# Reading an Interface: A Nanobody on a DUF86 Domain Protein

## The target and its site

The target is a DUF86 domain-containing protein; DUF stands for "domain of unknown function". The binder is a nanobody, a single antibody domain that reaches its target mainly through three loops, CDR1, CDR2 and CDR3. Every structure and every outcome below is computed, not measured, and whether any of these designs really binds is unknown.

Target sequence: MAKRILKFFISDILDAANKIENYVESIEDFDDFKNNEEKIDAIVRNFEIIGEAANNIPKEIKLKYPDINWRDMVTMRNILSHEYFQVALQVVWDTIKEDIPNIKLLMEHILKDLEDK

Starting nanobody sequence: QVQLVESGGGLVQAGGSLRLSCAASGSIFGTIEMGWYRQAPGKQRELVATIRPIFLIIYADSVKGRFTISRDNAKNTVYLQMNSLKPEDTAVYYCRHLLWENGVKVSYWGQGTQVTVSS

Predicted complex (target, then binder):
Amino acid sequence: MAKRILKFFISDILDAANKIENYVESIEDFDDFKNNEEKIDAIVRNFEIIGEAANNIPKEIKLKYPDINWRDMVTMRNILSHEYFQVALQVVWDTIKEDIPNIKLLMEHILKDLEDK
Amino acid sequence: QVQLVESGGGLVQAGGSLRLSCAASGSIFGTIEMGWYRQAPGKQRELVATIRPIFLIIYADSVKGRFTISRDNAKNTVYLQMNSLKPEDTAVYYCRHLLWENGVKVSYWGQGTQVTVSS
């Protein structure tokens, strides 16, 4: 895969992660989050973008970054099935608060690696 | 209630491989972290690897590059693939799930599975 095309997929993940953080920036707590259907829909769309981009990243690249849960990143949408939706939103909220900042740093690191010759 | 059952332990020669499995049953919805810990005789229980459902995997420095954590959501099972095993990996390995239960985070532990690596 050409480095330029790979860079686009990594940038898509980073951009989507940034959007998710922006959507929750004004939300005070989980109770406010779970009742904001419009922002939840936007966040779900950005998780789908992350999953689609991650799916296009070659396995050999994924093996270089073992601290990233690439497989579950691809399948994130399955967590948001209708069954037990409120519990799924609790997991999503925890993930946004605890994991998104680290994913942004990891994506930035990968982009820097790709720019180095 | 959550029940965790580990399997796949045993005796193996140094340089060998084992795959541990942890099958979870019960009210496992709300799981936010799964992991493997180990405890050698006379030592404190220590982290080996954790997997969070969406983005992050964490490995202890002593096992990076040799161990791989993964999961199968359809089977509610988490795995630890252990390659290039060393005598110092000898321990009882415990599975842990961290989940939201009634508004609080609760940890559940398995009974453990023995891994013995002979030189």

Residues are numbered sequentially along each chain, not by an antibody scheme. The site on the target joins helices to a short loop. Phe47, Ile50, Met73, Met76, Ile100 and Ile103 offer greasy surface, Asp94, Glu98 and Asp99 supply negative charge, and Asp67 and Asn69 form a polar loop edge.

The binder's CDR2 covers most of this. Its Phe55 sits among the greasy residues, Ile54 and Leu56 flank it, Arg52 pairs with Asp94 and Asp99, and Ile57 lies along the loop edge. CDR1 adds Phe29 and Ile32, while CDR3 adds Trp100 against Gln90 and Lys105 in a salt bridge with Asp94. The framework's Arg71 pairs with the target's Asp72.

Each trial is compared with the reference, meaning the best design so far.

## The CDR2 tip and the loop edges

Trial 1 makes one substitution, F55V. In the reference, Phe55 packs against Phe47, Ile50, Met73, Thr95, Asp99, Ile100 and Ile103 of the target, and its backbone hydrogen-bonds with the backbone of Asn69. The substitution is computed to be unfavorable, and the model cannot place the variant with confidence. Valine is probably too small to fill the same space, and it has no polar group to offer instead. The reference stays unchanged.

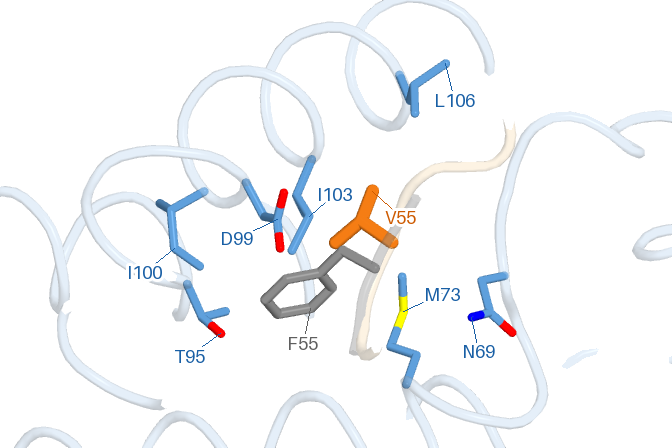
F55V, with the old side chain in gray, the new one in orange and target residues including Asn69, Met73, Asp99 and Ile103 in blue. Throughout, dashed lines are the polar contacts of just the one model drawn; the text counts only contacts that most of the models share.

Trial 2 combines F29I, I57G, Y59H and W100L. Phe29 packs on the target's Tyr84, Ile57 on Asp67 and Asn69, and Trp100 on Gln90; Tyr59 only skims Pro66 and Asp67. The set is far inferior by the score, with no reliable arrangement to read contacts from. Glycine removes the whole side chain of Ile57 and leucine removes the aromatic ring of Trp100, so lost packing is a plausible cause, but the trial cannot say which change matters. The reference is kept.

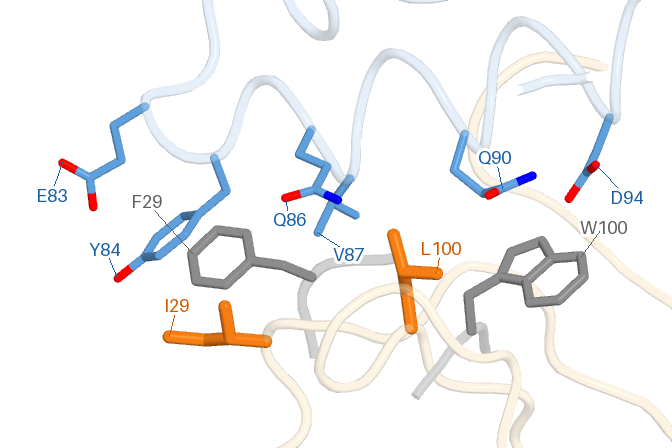
F29I and W100L, near target residues including Tyr84, Val87, Gln90 and Asp94.

Trial 3 brings together G30F, I57V, Y59V and K105R. Gly30 lightly brushes Val87 and Val91, Ile57 and Tyr59 have the loop-edge contacts already described, and Lys105 holds its salt bridge with Asp94. By the score this variant, too, is greatly inferior, and its pose is uncertain. Since arginine keeps the positive charge at position 105, loss of charge is not the explanation; a bulky phenylalanine replacing glycine may be, though nothing here isolates it. The reference does not move.

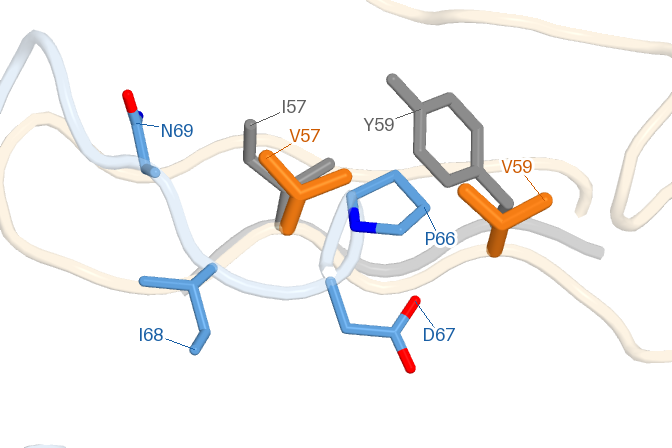
I57V and Y59V, beside the target's Pro66, Asp67, Ile68 and Asn69.

Trial 4 changes four neighbors in CDR2: R52K, I54L, F55L and L56G. Arg52 makes salt bridges with Asp94 and Asp99 and a backbone hydrogen bond to Asn69. Ile54 packs on Met76, Ile79 and Thr95 and pairs backbone to backbone with Met73. Phe55 fills the greasy center, and Leu56 packs on Asp99, Asn102 and Ile103. Together the substitutions are computed to be strongly unfavorable, again without a dependable pose. Lysine preserves the charge, whereas glycine gives up all of Leu56's side-chain packing; that loss may contribute, but the four effects remain tangled. The reference carries on as before.

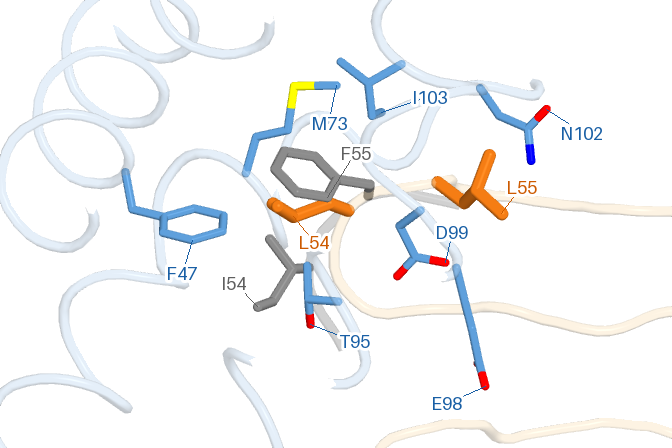
I54L and F55L, among target residues including Phe47, Met73, Thr95, Asp99 and Ile103.

Trial 5 returns to the center of CDR2 with F55S, replacing the large aromatic ring that packs across the greasy patch with a small polar side chain. The result is computed to be neutral, about level with the reference. Ser55 keeps the backbone pairing with Asn69, gains a hydrogen bond to Asp99, and packs only on Asp99 and Ile103. Nearby, Ile54 picks up packing on Phe47, Asp72 and Met73 but loses its backbone pairing with Met73, and Leu56 no longer packs on Asp99. The new polar contact may offset some of the lost greasy packing. Phe55 remains in the reference.

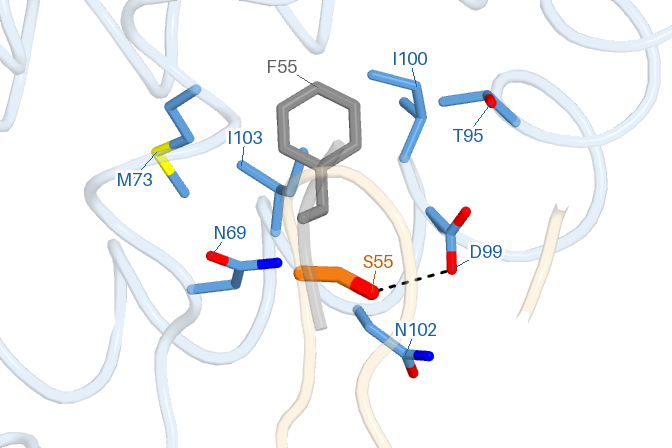
F55S, with target residues including Asn69, Met73, Asp99 and Ile103.

## The CDR1 edge and the CDR2 center

Trial 6 joins F29V, I32V and Y59M. Phe29 packs on Tyr84, Ile32 on Val91 and Asp94, and Tyr59 just grazes Pro66 and Asp67. The variant scores about the same as the reference. Val29 touches Val87 as well as Tyr84, Val32 keeps both of its partners, and Met59 has no lasting contact. The greasy character of positions 29 and 32 is preserved, which may be why little changes. None of the three is carried forward.

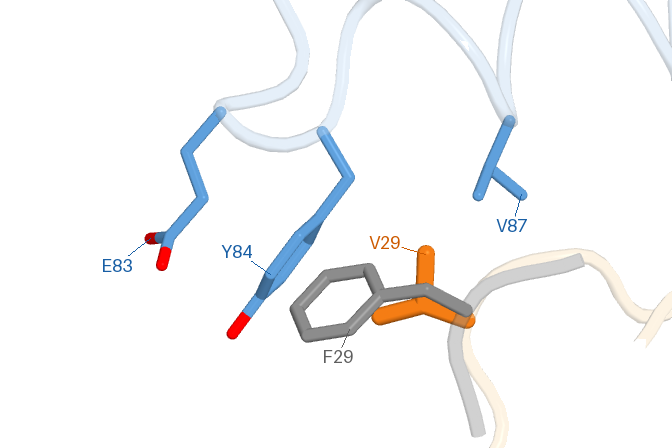
F29V, near the target's Glu83, Tyr84 and Val87.

Trial 7 tests F29P alone, at the CDR1 residue that packs on Tyr84. This substitution is computed to be favorable. Pro29 still packs on Tyr84, so the contact list does not explain the gain; proline's stiffness may steady the loop, but that is only an inference. F29P enters the reference.

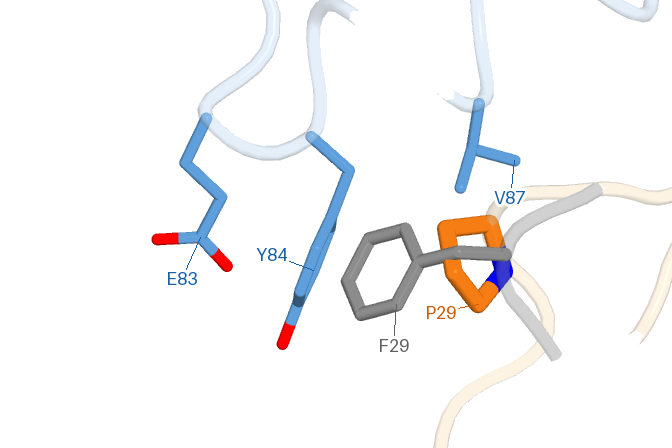
F29P, near the target's Glu83, Tyr84 and Val87.

Trial 8 repeats F55V, now with Pro29 in the background. Phe55 has the same broad packing and the same backbone pairing with Asn69 as at the start. The variant is far inferior by the score, a larger drop than in trial 1, and once more the model settles on no trustworthy pose. The earlier inference still fits: valine offers neither phenylalanine's size nor serine's polar group. Phe55 stays.

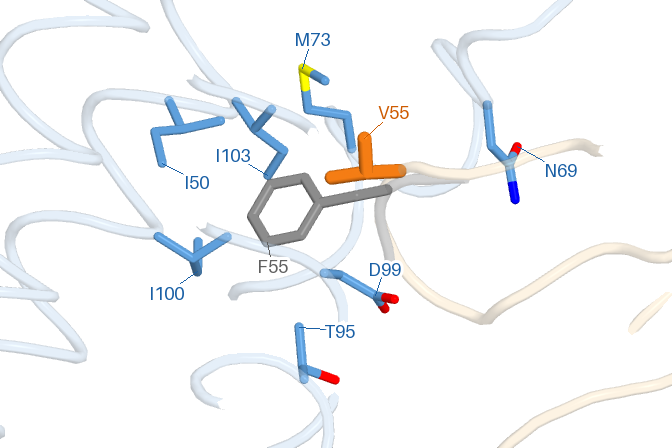
F55V in the Pro29 background, with target residues including Ile50, Asn69, Met73, Asp99 and Ile103.

## The end of CDR3 and the CDR2 turn

Trial 9 makes the substitution S107D, near the end of CDR3, where Ser107 has no steady contact with the target. The variant is superior by the score, yet Asp107 does not touch the target either. The changes lie elsewhere: Arg52 adds a salt bridge with Glu98, Pro53 packs on Val91 and Ile54 on Phe47, while Ile32 loses Val91, Ile51 loses Asn69 and Phe55 loses Asp99. These mixed shifts do not settle the cause. S107D joins F29P in the reference.

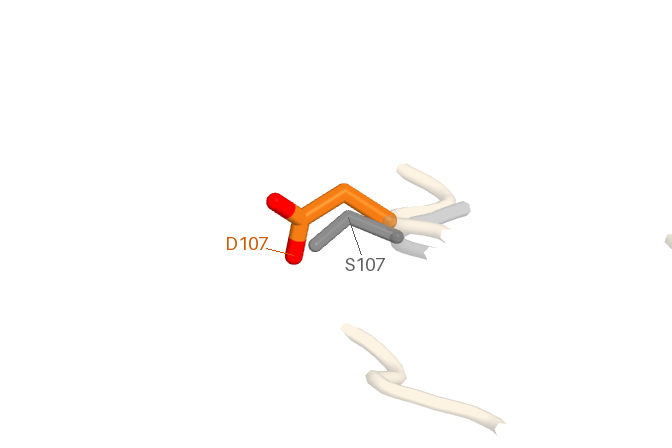
S107D, with no target residue close enough to be drawn.

Trial 10 substitutes P53I in the CDR2 turn, where Pro53 packs on Val91. The outcome is computed to be neutral. Ile53 makes only fleeting contacts, among them Asn69, Asp72 and Val91. Phe55 regains Asp99 and Trp100 reaches Val91, but Ile54 loses Phe47 and its backbone hydrogen bond to Asp72. Gains and losses may roughly cancel. Pro53 is retained.

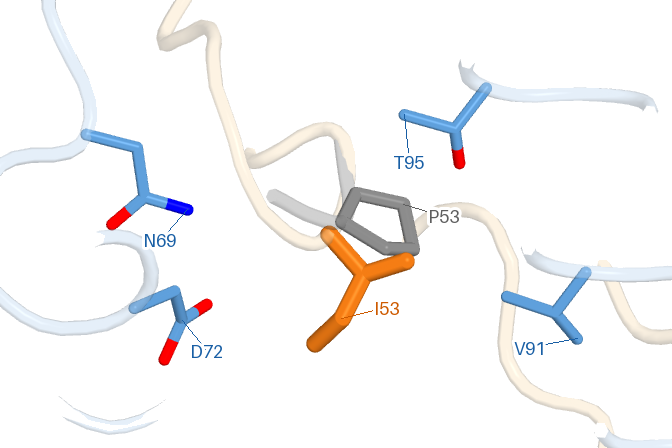
P53I, near the target's Asn69, Asp72, Val91 and Thr95.

Trial 11 tries I54Y. Ile54 packs on Phe47, Met76, Ile79 and Thr95, and its backbone bonds to Asp72 and pairs with that of Met73. The variant is on a par with the reference by the score. Tyr54 packs on Asp72, Met76 and Ile79 and keeps the Met73 pairing. CDR1 gains contacts with Val87, Val91 and Asp94, while Arg52 loses Glu98 and Pro53 loses Val91. Tyrosine's large, partly greasy ring seems to be tolerated here. Ile54 stays for now.

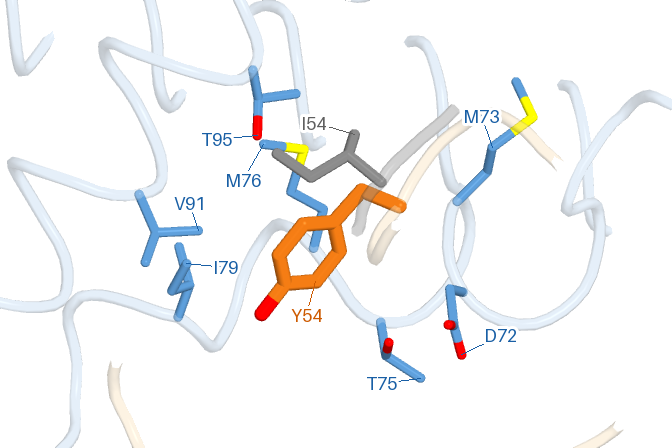
I54Y, with target residues including Asp72, Met73, Met76, Ile79 and Val91.

Trial 12 places methionine at the center through F55M. Phe55 packs on Phe47, Ile50, Met73, Thr95, Ile100 and Ile103. The substitution is computed to be unfavorable, although Met55 keeps every one of these contacts and the pairing with Asn69. Around it, Arg52 loses Glu98, Pro53 loses Val91 and Ile54 loses Phe47, while Ile32 and Ile51 regain partners. The loss of aromaticity or of these neighboring contacts may matter; the lists alone cannot decide. Phe55 remains.

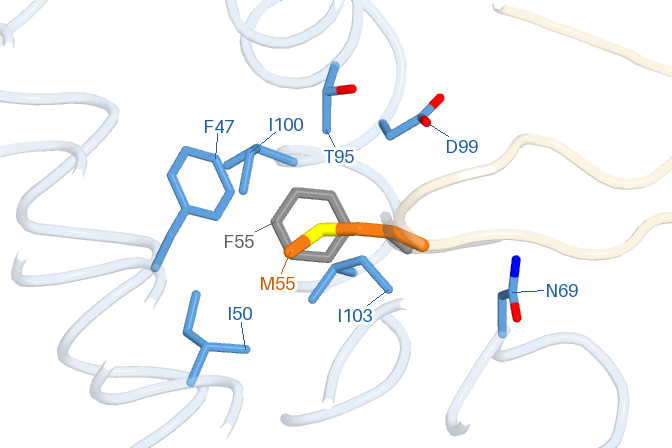
F55M, with target residues including Phe47, Ile50, Asn69, Asp99 and Ile103.

Trial 13 applies P53I, I54Y and F55M together to that same reference. The three residues being replaced contact Val91, the Met76 and Ile79 area, and the greasy center. As a set they are superior by the score. Ile53 makes a backbone hydrogen bond to Asn69; Tyr54 packs on Asp72, Met76, Ile79 and Val91; Met55 reaches Met76 and Asp99 while giving up Ile50 and Ile100. Arg52 still loses Glu98. Alone, two of these substitutions are neutral and one is unfavorable, so the gain appears to depend on the combination, perhaps because flexible methionine fits better beside the larger tyrosine. All three enter the reference.

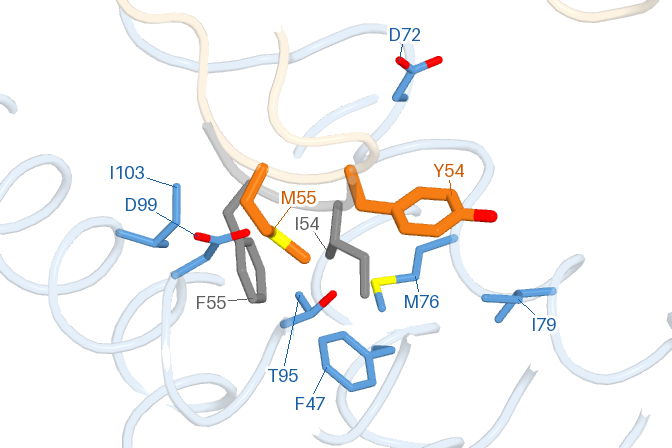
I54Y and F55M, with target residues including Phe47, Met76, Ile79, Asp99 and Ile103.

## The charged center and the outer CDR2 strand

Trial 14 combines G30A, R52S, L56F and G103I. Gly30 and Gly103 make only passing contacts, Arg52 holds Asp94 and Asp99, and Leu56 packs on Asp99, Asn102 and Ile103. The set is computed to be strongly unfavorable, and its pose is unreliable. Serine cannot replace arginine's positive charge near two aspartates, a likely but unisolated contributor. The reference is unchanged.

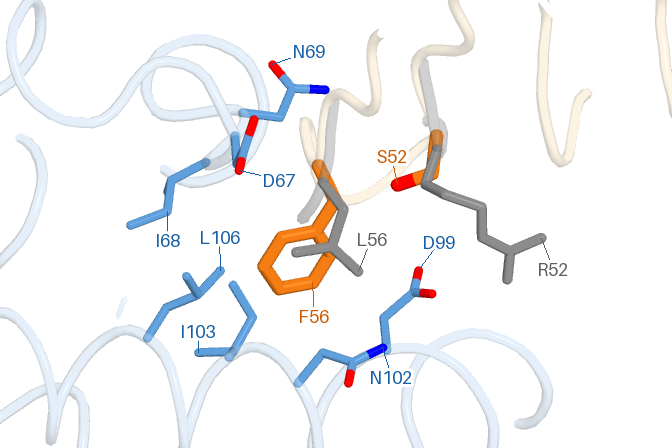
R52S and L56F, laid onto the reference's pose near target residues including Asn69, Asp99, Asn102 and Ile103.

Trial 15 unites I51V, I57K and K105N. Ile51 packs on Asn69, Ile57 on Asp67 and Asn69, and Lys105 forms its salt bridge with Asp94. By the score the variant is far inferior, with no confident placement. Asparagine gives up the charge that pairs with Asp94, which may hurt, but the other two substitutions could also be responsible. None is adopted.

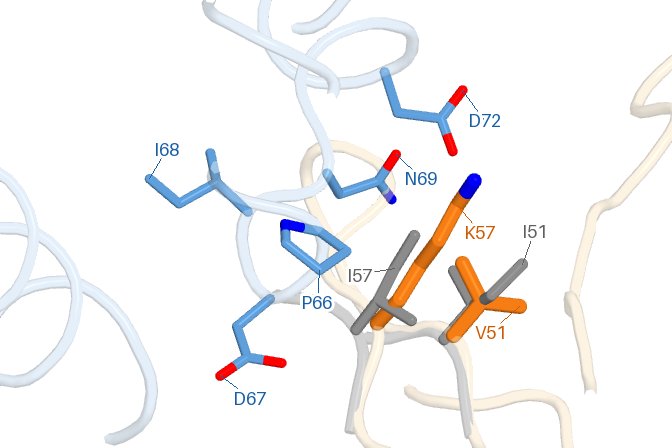
I51V and I57K, laid onto the reference's pose near the target's Pro66, Asp67, Ile68, Asn69 and Asp72.

Trial 16 gathers I28L, T31L, L56M and L98S. Only Leu56 packs firmly on the target, against Asp99, Asn102 and Ile103; Thr31 skims Val91, and the other two make no steady contact. The group is computed to be favorable. Met56 keeps its partners and adds Leu106, Ile57 gains Ile68, and Trp100 gains a hydrogen bond to Asp94, while Pro29 loses its packing on Val87. Methionine's longer greasy side chain may help at position 56, though the credit cannot be divided. All four join the reference.

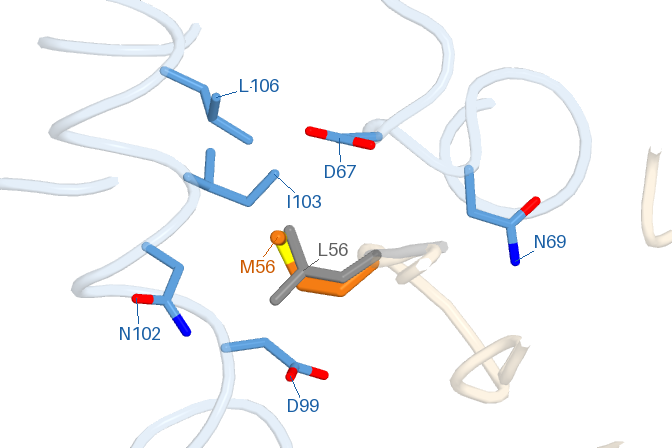
L56M, with target residues including Asp99, Asn102, Ile103 and Leu106.

## CDR1 and the charged center again

Trial 17 substitutes P29I, where Pro29 now only brushes Val87 and Val91. The change is inferior by the score, even though Ile29 packs more firmly on Val87; Tyr54 loses Thr95. More packing at this edge evidently does not ensure a better prediction, and losing proline's stiffness is a possible reason. Pro29 stays.

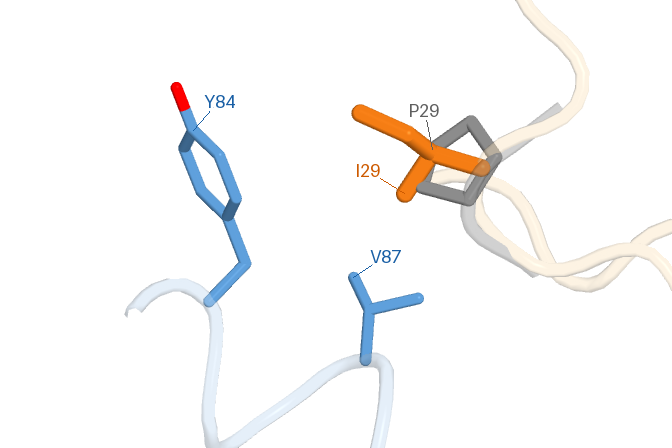
P29I, near the target's Tyr84 and Val87.

Trial 18 joins P29S, L31A, R52E and Y54D. Pro29 and Leu31 touch the target lightly, Arg52 pairs with Asp94 and Asp99, and Tyr54 packs on Met76, Ile79, Val91 and Thr95. The combination is computed to be severely unfavorable, and no pose can be trusted. Glutamate sets negative charge against negative charge, a probable contributor that the trial does not isolate. The reference stands.

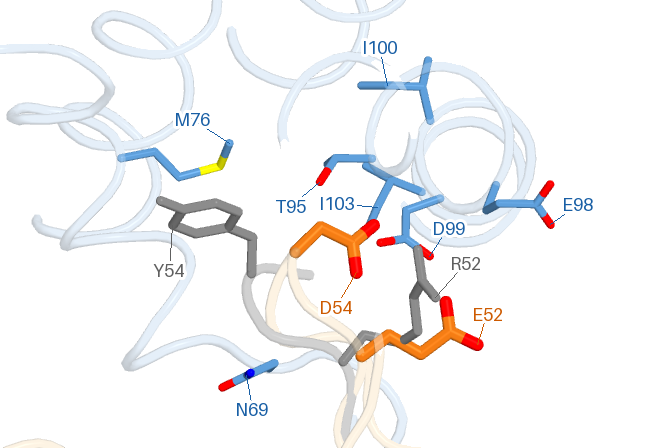
R52E and Y54D, laid onto the reference's pose near target residues including Met76, Thr95, Glu98 and Asp99.

The best design overall is therefore the one reached in trial 16. It carries I28L, F29P, T31L, P53I, I54Y, F55M, L56M, L98S and S107D, and is computed to be far superior to the starting nanobody.

Final nanobody sequence: QVQLVESGGGLVQAGGSLRLSCAASGSLPGLIEMGWYRQAPGKQRELVATIRIYMMIIYADSVKGRFTISRDNAKNTVYLQMNSLKPEDTAVYYCRHSLWENGVKVDYWGQGTQVTVSS

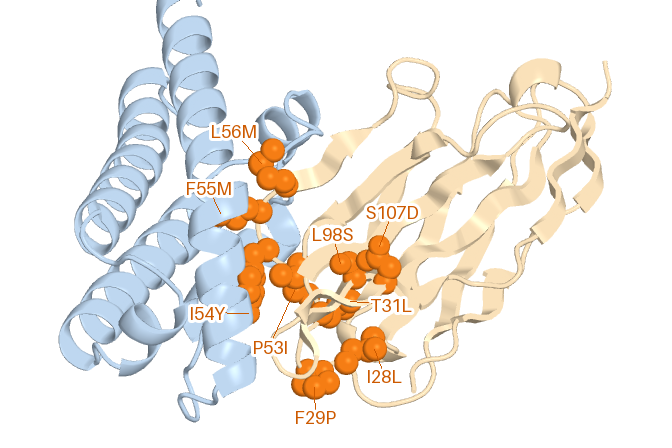
The whole final complex, with the target in pale blue, the binder in pale orange and the side chains that differ from the start as orange spheres.

## What this target wants from a binder

The predictions favor a CDR2 that lays greasy side chains across the helices while keeping its backbone pairings with Asp67, Asn69 and Met73. At position 55 the surroundings decide: phenylalanine suits the original neighbors, methionine works alongside Ile53 and Tyr54, serine is tolerated in the starting design, and valine fails twice. Position 54 accepts isoleucine or tyrosine, and position 56 does well with leucine or, in a favorable group, methionine.

Positive charge is the natural match for the target's acidic residues, with Arg52 facing Asp94 and Asp99, and Lys105 facing Asp94. Every set that alters either residue is predicted to do much worse, including those that keep the charge, so charge alone may not be enough; no trial tests either position by itself. Ile57 calls for similar caution, since every set that changes it also fails.

At the CDR1 edge, proline at position 29 is favored over both phenylalanine and isoleucine in single substitutions. Aspartate at position 107 helps without touching the target, a reminder that a contact list is not the whole story. The predictions advise against shrinking the CDR2 center to valine, putting negative charge beside the acidic residues, and judging a substitution apart from its neighbors.